User: A valine on a strand of my target offers its backbone for pairing, close to a helix and a long loop. The target is a two-component sensor histidine kinase from Halalkalibacter akibai, possibly a single domain, and the binder is a nanobody.

Target: MSRMLELLGKMLRIGLSKGDSIITIEKELTYLDYYMRIQKIQLEDRFEFKIDSPKELEHYYIPKLTLQPFVENAVIHGFQDGRKGKVTISVQEEANHLIIKVIDNGIGFNTLTPSKNKLHTGGYGIRNVIERLDVYFGKETSVNVMNREEGGIMVLIRIPKVKEQSGIQHTTA

Starting nanobody: EVQLVESGGGLVQAGESLRLSCAASGSDSPINWMGWYRQPPGKQREGVAAIEGRILFIYAESVKGRFAISKANAKNTVYLQMNSLRPEDTAVYYCKVNDKGVDYWGQGTQVTVSS

The predicted pose of the binder on its target:
């Protein structure tokens, strides 16, 4: 209980930060690490989490809580089939962009009924992130979603590299 | 009523490319969700790719990396670029859009990939 409250407190500090809505990838991944530790406590090792992020990429900036709705969605849907859940976050670079993947091993989605897919039923969190990314970066960003052959979903987020907190404005594009 | 006109299908050899187009008319506003489905011979219709807004792309695993969906908002037209085609990509391809909560389907265009 006190360990959970401590983790929740650390998450709230990052999520409620009063500064700009732009943070380092390091801080975003730290927030996600706390979230995943809470889930591991509640799920009693029935859920495995991995973050694969080179340290040299963690100094770039992204809008706050860009990854969080995708990770939450992966946990919610990745566990519901009764097997041991696994969520992996990886960060890679491609020229002037970062490639961030959120991968789960859960129940995929049925592309024949898109209104029942995670993206539509993922609620306002994912839609809000998509809208924010579009406003910040426009065509310099994309989000690609697919079922994996091994089972589960991969979300691939492509965003431009931003080196400084003030670099996400229309004058820096 | 939204009306859909599909084009770009045909017969090609394995490894070649095709580009499908689907033009939507009859809507007063840009259509936000547009996608492609296919029905292989003797099988159920399956989703291939979809685009929502400007930056959200959804792909069937079997076509990721080979197919690319895009749209021209000024023309309410969605495209499917199909590269490295395989015989198993043979199907009738259908355009689908969702406009104001209503789904509209095209009539389909045949794509045949010979070995």
């Amino acid at each position: 209980m006190s360990r959970m409250l401590e983790l929740l407190g650390k998450m709230l500090r990052i999520g409620l930060s009063k500064g700009d809505s732009i943070i380092t990838i390091e801080k975003e991944l730290t927030y996600l690490d706390y979230y995943m530790r809470i889930q591991k406590i509640q799920l009693e090792d029935r859920f495995e989490f991995k973050i694969d992020s080179p340290k040299e990429l963690e100094h770039y900036y992204i809008p706050k809580l860009t990854l969080q709705p995708f990770v939450e969605n992966a946990v919610i849907h990745g566990f519901q089939d009764g097997r041991k859940g696994k969520v992996t976050i990886s960060v890679q670079e491609e020229a002037n962009h970062l490639i961030i993947k959120v991968i789960d091993n859960g129940i995929g989605f049925n592309t024949l009924t898109p209104s029942k897919n995670k993206l539509h039923t993922g609620g306002y969190g994912i839609r809000n992130v998509i809208e924010r990314l579009d406003v910040y970066f426009g065509k310099e960003t994309s989000v690609n979603v697919m079922n994996r052959e091994e089972g589960g979903i991969m979300v691939l987020i492509r965003i431009p590299k931003v080196k400084e907190q003030s670099g996400i404005q229309h004058t820096t594009a | 009523e939204v009306q859909l006109v599909e084009s770009g299908g045909g017969l090609v050899q394995a490894g070649e490319s095709l580009r499908l187009s689907c033009a939507a008319s009859g809507s007063d506003s840009p259509i936000n969700w547009m996608g492609w489905y296919r029905q292989p011979p003797g099988k159920q219709r399956e989703g291939v790719a979809a685009i929502e807004g400007r930056i959200l792309f959804i792909y069937a695993e079997s076509v990721k990396g080979r197919f690319a969906i895009s749209k021209a908002n000024a023309k309410n037209t969605v495209y499917l670029q199909m590269n490295s085609l395989r015989p198993e990509d043979t199907a009738v391809y259908y355009c689908k859009v969702n406009d104001k909560g209503v789904d509209y389907w095209g009539q389909g265009t045949q794509v045949t990939v010979s070995s």

How do they fit together?

Model: Every structure and binding effect here is predicted by computation rather than measured. Numbering is sequential along each chain, with no antibody scheme; residues mentioned from 109 upward are the target's, and lower ones the binder's.

The valine is V143. The binder's CDR2 pairs with its strand through backbone hydrogen bonds from I55, F57 and Y59. I55 also packs against T141 and the helix residues I130, L133 and D134, while W33 and Y37 meet the target's loop. This design is the first incumbent, the running best against which a trial is judged.

User: What does I55->K do in CDR2?

Model: It scores far below the incumbent. No reliable pose emerges, so the lysine's contacts are unknown. A long, charged chain probably suits the largely nonpolar patch at I130 and L133 poorly, even with D134 nearby.

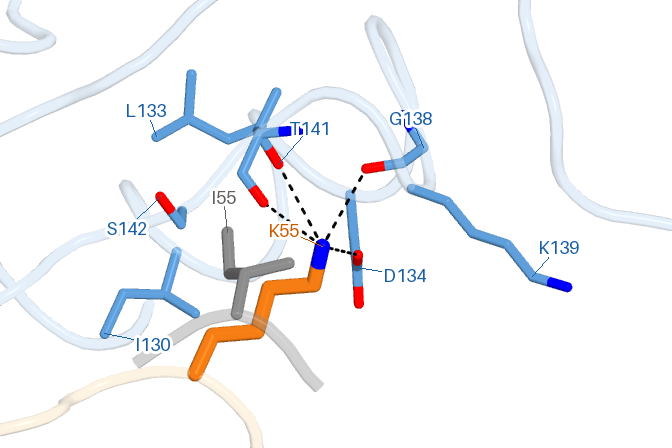
I55->K near target I130, L133 and D134, with the old side chain gray, the new one orange and target residues blue. Throughout, dashed lines are the polar contacts of just the one model drawn; some don't hold up in repeat predictions, and the text doesn't count them.

User: And E52->Y + R54->Y + I55->G + I58->L?

Model: This trial lands far below, with no dependable placement. It removes E52's salt bridge to R127 and I55's side chain, and alters the residues touching D134 and F109. No single substitution can be blamed.

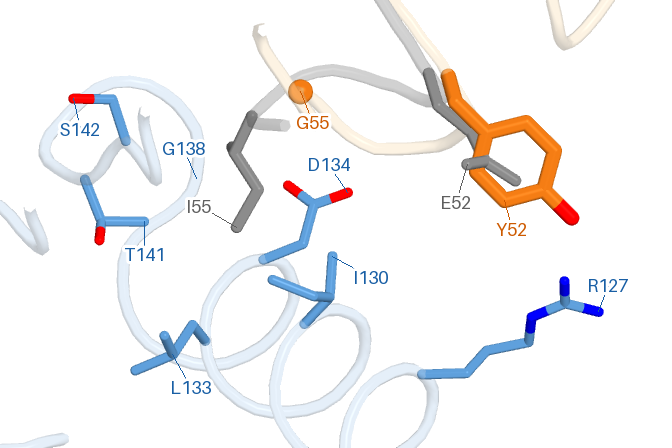
I55->G and E52->Y laid onto the earlier pose, near target R127, I130 and L133.

User: What about W33->P in CDR1?

Model: The score is about level, so the incumbent stays. Tryptophan rests on P114, whereas proline only grazes T113, and F57 loses its contact with N144. The large ring seems dispensable in this design.

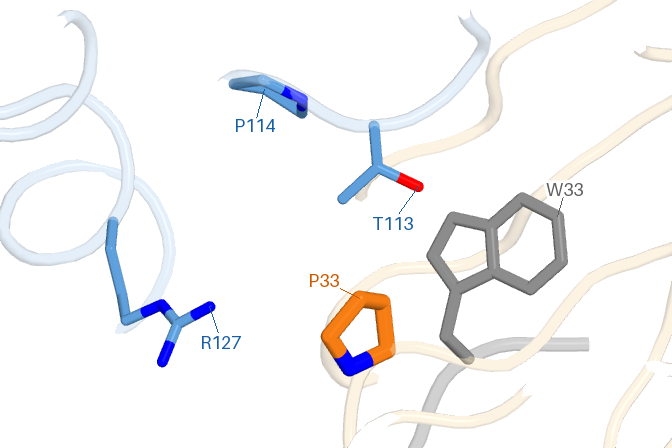
W33->P beside target T113, P114 and R127.

User: How does R54->Y fare alone?

Model: It falls far below the incumbent. Arginine lies against the acidic D134, and with tyrosine the complex cannot be modelled confidently. Losing the positive charge there is a plausible cause.

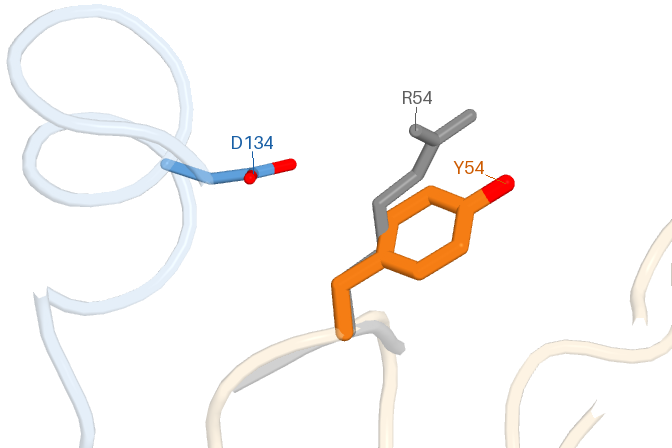
R54->Y beside target D134.

User: And I55->L?

Model: That scores far below too, without a trustworthy pose. Leucine is as large and as greasy as isoleucine but branches farther from the backbone, which suggests that shape matters against I130 and L133.

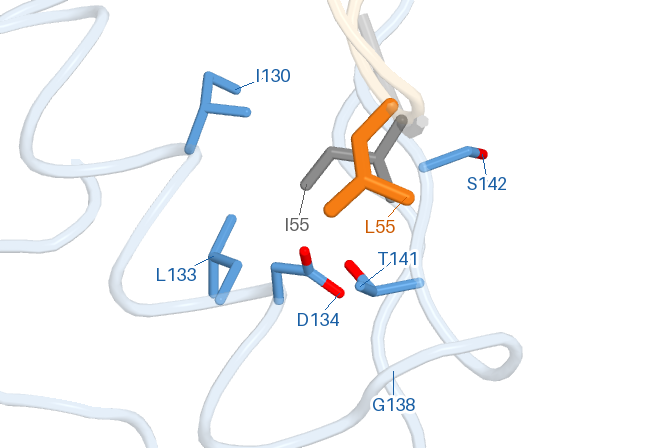
I55->L near target I130, L133, D134 and T141.

User: What comes of R54->N + I55->H + F57->R + I58->Q?

Model: A score far below the incumbent's, and no credible arrangement. Three hydrophobic side chains along the pairing segment turn polar, and the charge beside D134 goes. Their separate effects cannot be untangled.

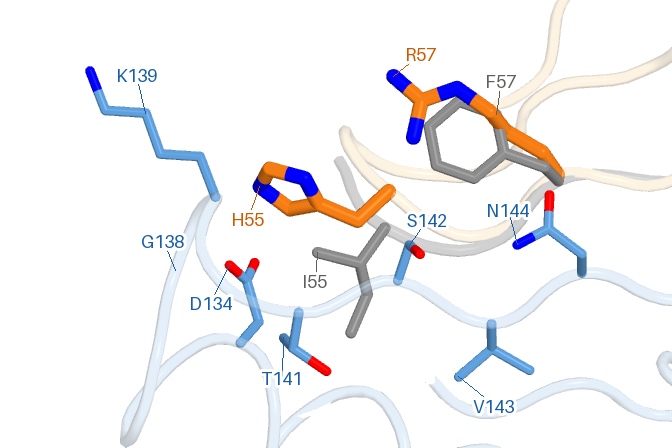
I55->H and F57->R laid onto the earlier pose, near target D134, S142, V143 and N144.

User: What does I58->K do in CDR2?

Model: It scores far above and becomes the incumbent. Isoleucine touches F109 and L119; lysine lies against L112 and V145 instead, presumably using its hydrocarbon stem. W33 gains contact with T113, A50 with L112 and E52 with P114, although the E52 salt bridge to R127 disappears. A closer fit to the target's loop may explain the gain.

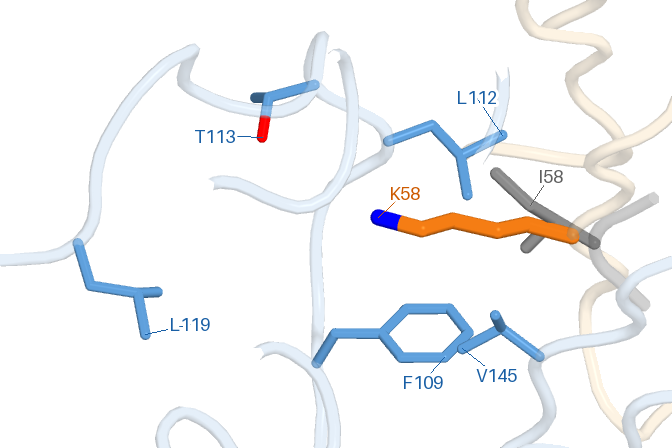
I58->K among target F109, L112, T113, L119 and V145.

User: And N32->W in CDR1?

Model: This trial comes out above the incumbent and is carried forward. Asparagine hardly reaches R127, while tryptophan spreads across R127, I130 and E131, probably covering more of the helix's nonpolar surface. W33 and K58 gain hydrogen bonds to the backbone of L112 and T113 respectively. Y37 loses its bond to L112, and E52 its packing on I130.

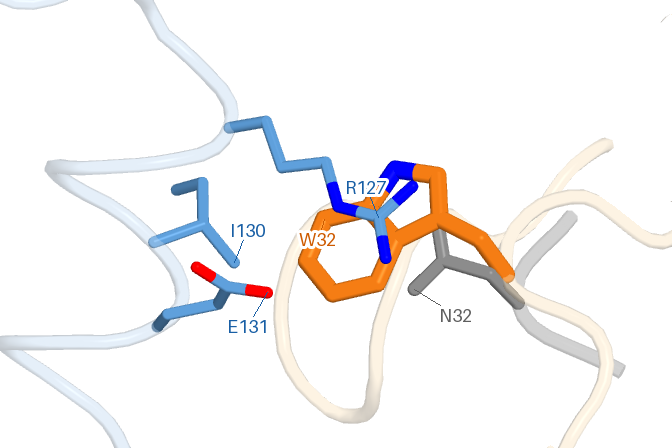
N32->W beside target R127, I130 and E131.

User: What about S29->Y + L56->M + K58->I + N98->Y?

Model: Together they score above the incumbent and replace it. The flexible M56 keeps leucine's contacts with I130, V143 and V145 and adds I126. The restored I58 gives up lysine's hydrogen bond but packs on F109 as well as L112 and V145. Y98 in CDR3 rests on P114, as asparagine does, and position 29 makes no lasting contact either way.

Elsewhere, Y37 and K96 gain hydrogen bonds to T113, while E52 lets go of P114 and S115. The credit belongs to the group.

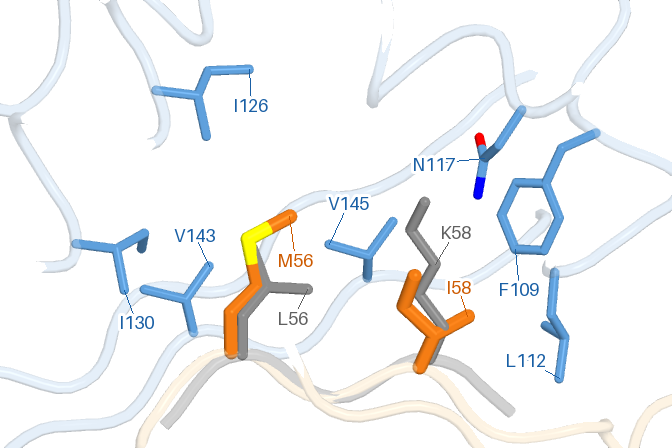
L56->M and K58->I among target F109, L112, I126, I130, V143 and V145.

User: How does I55->N fare on this incumbent?

Model: It scores below. Asparagine keeps the backbone bond to V143 but trades I130, L133 and D134 for T141, and R54 stops packing on D134. Strand pairing apparently cannot make up for lost contact with the helix.

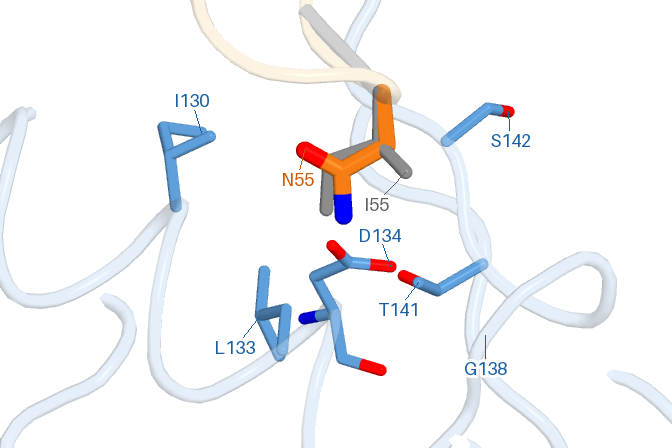
I55->N near target I130, L133, D134 and T141.

User: And D103->K in CDR3?

Model: The score is essentially unchanged, and the incumbent stands. Aspartate only brushes T113, and lysine finds no steady partner. Hydrogen bonds to the loop reshuffle and M56 loses V145, but the charge at this peripheral position seems to matter little.

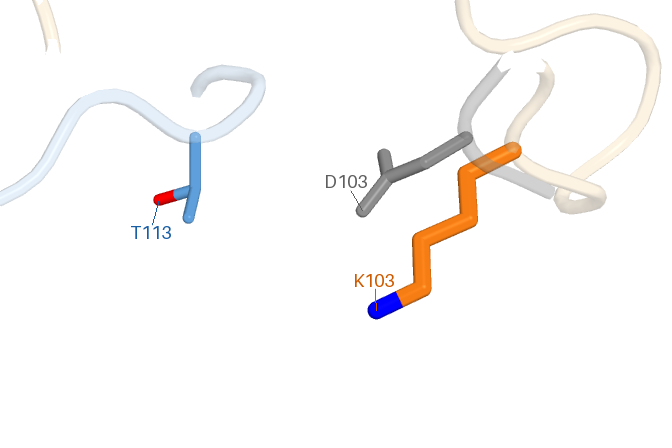
D103->K near target T113.

User: What happens with W32->F + I58->P + Y59->R + Y98->K?

Model: The design drops far below the incumbent, and its placement is uncertain. The ring facing the helix shrinks, the one on P114 goes, and proline enters the pairing segment beside a new arginine. Proline could distort that strand, but this trial does not isolate it.

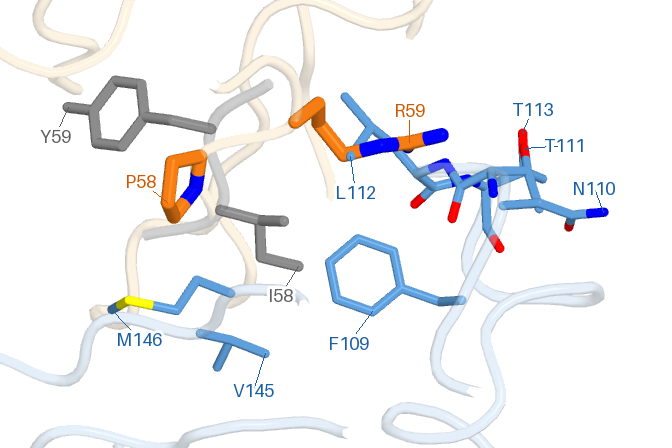
I58->P and Y59->R laid onto the earlier pose, near target F109, L112, V145 and M146.

User: And Y98->L?

Model: It scores on a par with the incumbent and is not kept. Leucine packs on P114 as tyrosine does, so this contact appears not to need an aromatic ring.

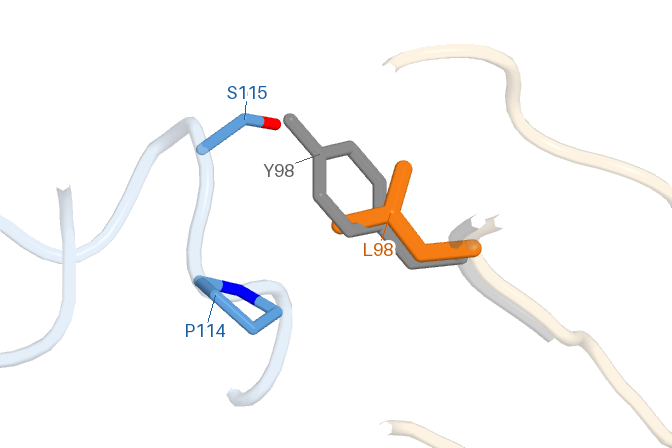
Y98->L beside target P114 and S115.

User: What does I55->V do?

Model: The two designs are roughly tied, so isoleucine stays. Valine holds the V143 backbone bond and the D134 contact, adds T141, and loses I130 and L133. Asparagine loses those two as well and fares worse, so they cannot be the whole explanation. Valine shares isoleucine's nonpolar branch next to the backbone, which favors a strand conformation and which leucine, lysine and asparagine lack.

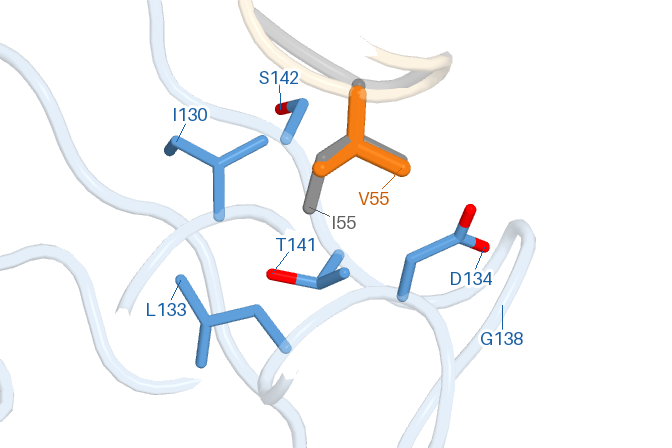
I55->V near target I130, L133, D134 and T141.

User: How about Y98->F?

Model: Its score is much the same, leaving the incumbent in place. Phenylalanine touches S115 as well as P114, and tyrosine's hydroxyl seems to contribute little.

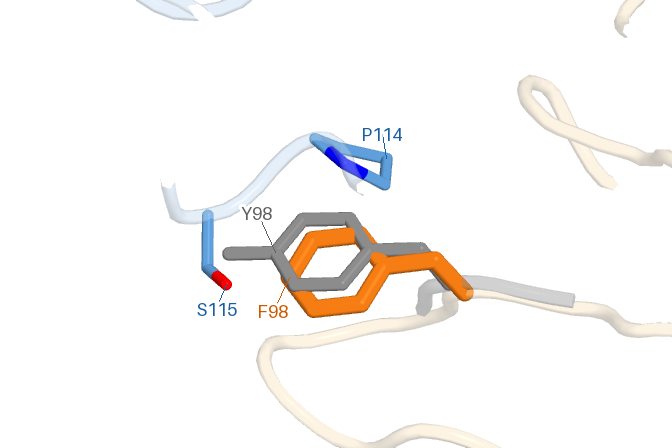
Y98->F beside target P114 and S115.

User: And W33->Y + E52->R + M56->L + Y98->D?

Model: This combination scores below the incumbent. Y33 and D98 make no stable contact, giving up their predecessors' hold on L112 and P114. L56 no longer reaches I126, and R52 settles against L119. Among other shifts, K96 picks up P114, while A50 loses L112 and I58 loses F109. Thinner packing may be responsible, but no one substitution can be singled out.

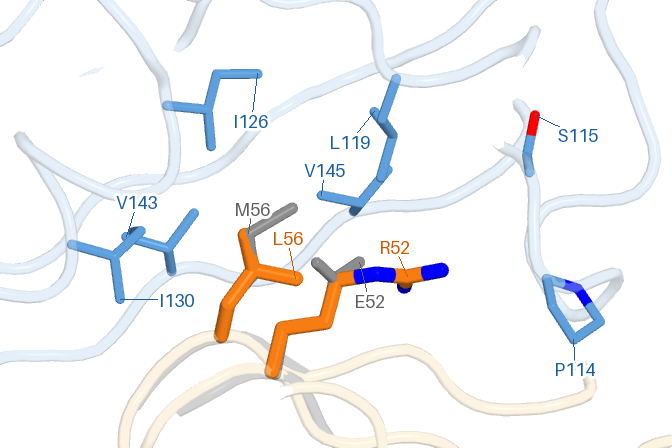
M56->L and E52->R near target P114, L119, I126, I130 and V145.

User: What does E52->D do in CDR2?

Model: It scores far below, with no convincing pose. Aspartate keeps the charge and is just one carbon shorter. Since glutamate only skims I130 in the incumbent, its contacts do not explain the drop.

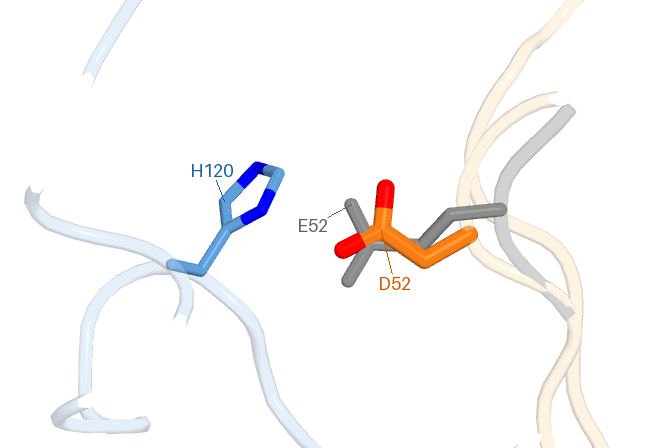
E52->D laid onto the earlier pose, near target H120.

User: And E52->V?

Model: That also ends far below the incumbent. Valine lightly touches L119 and I130, and the binder shifts, losing the W33 bond to L112, the K96 bond to T113 and F57's packing on S142. Glutamate may help hold CDR2 in position, though that is an inference.

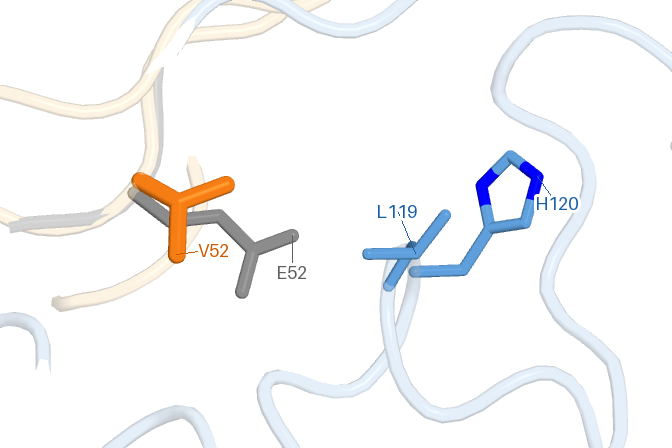
E52->V near target L119 and H120.

User: Which design is best overall?

Model: The one carrying S29->Y + N32->W + L56->M + N98->Y, with position 58 back at isoleucine. It scores far above the start, and its interface is predicted with confidence.

Final nanobody: EVQLVESGGGLVQAGESLRLSCAASGSDYPIWWMGWYRQPPGKQREGVAAIEGRIMFIYAESVKGRFAISKANAKNTVYLQMNSLRPEDTAVYYCKVYDKGVDYWGQGTQVTVSS

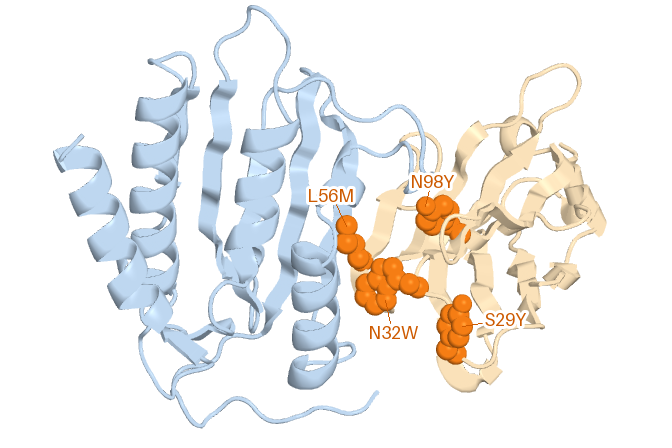
The whole final complex, target pale blue and binder pale orange, with side chains that differ from the start as orange spheres.

User: What does this target want from a binder?

Model: The predictions favor a CDR2 strand whose backbone pairs with target V143 and V145 through binder positions 55 and 57. Position 55 suits a nonpolar side chain branched next to the backbone, isoleucine or valine. Against the helix, they favor tryptophan at 32 over R127, I130 and E131, and arginine at 54, which forms a salt bridge with D134 in the final model.

M56 and I58 cover the hydrophobic surface of F109, L112, I126, I130 and V145, though neither is shown to help alone, and lysine at 58 scores far above isoleucine in the starting design. On the loop, Y37 and K96 hydrogen-bond to T113, and tyrosine, phenylalanine or leucine at 98 serves about equally against P114.

The predictions argue against lysine, leucine or asparagine at 55, tyrosine at 54, and aspartate or valine in place of E52, however little that glutamate appears to touch.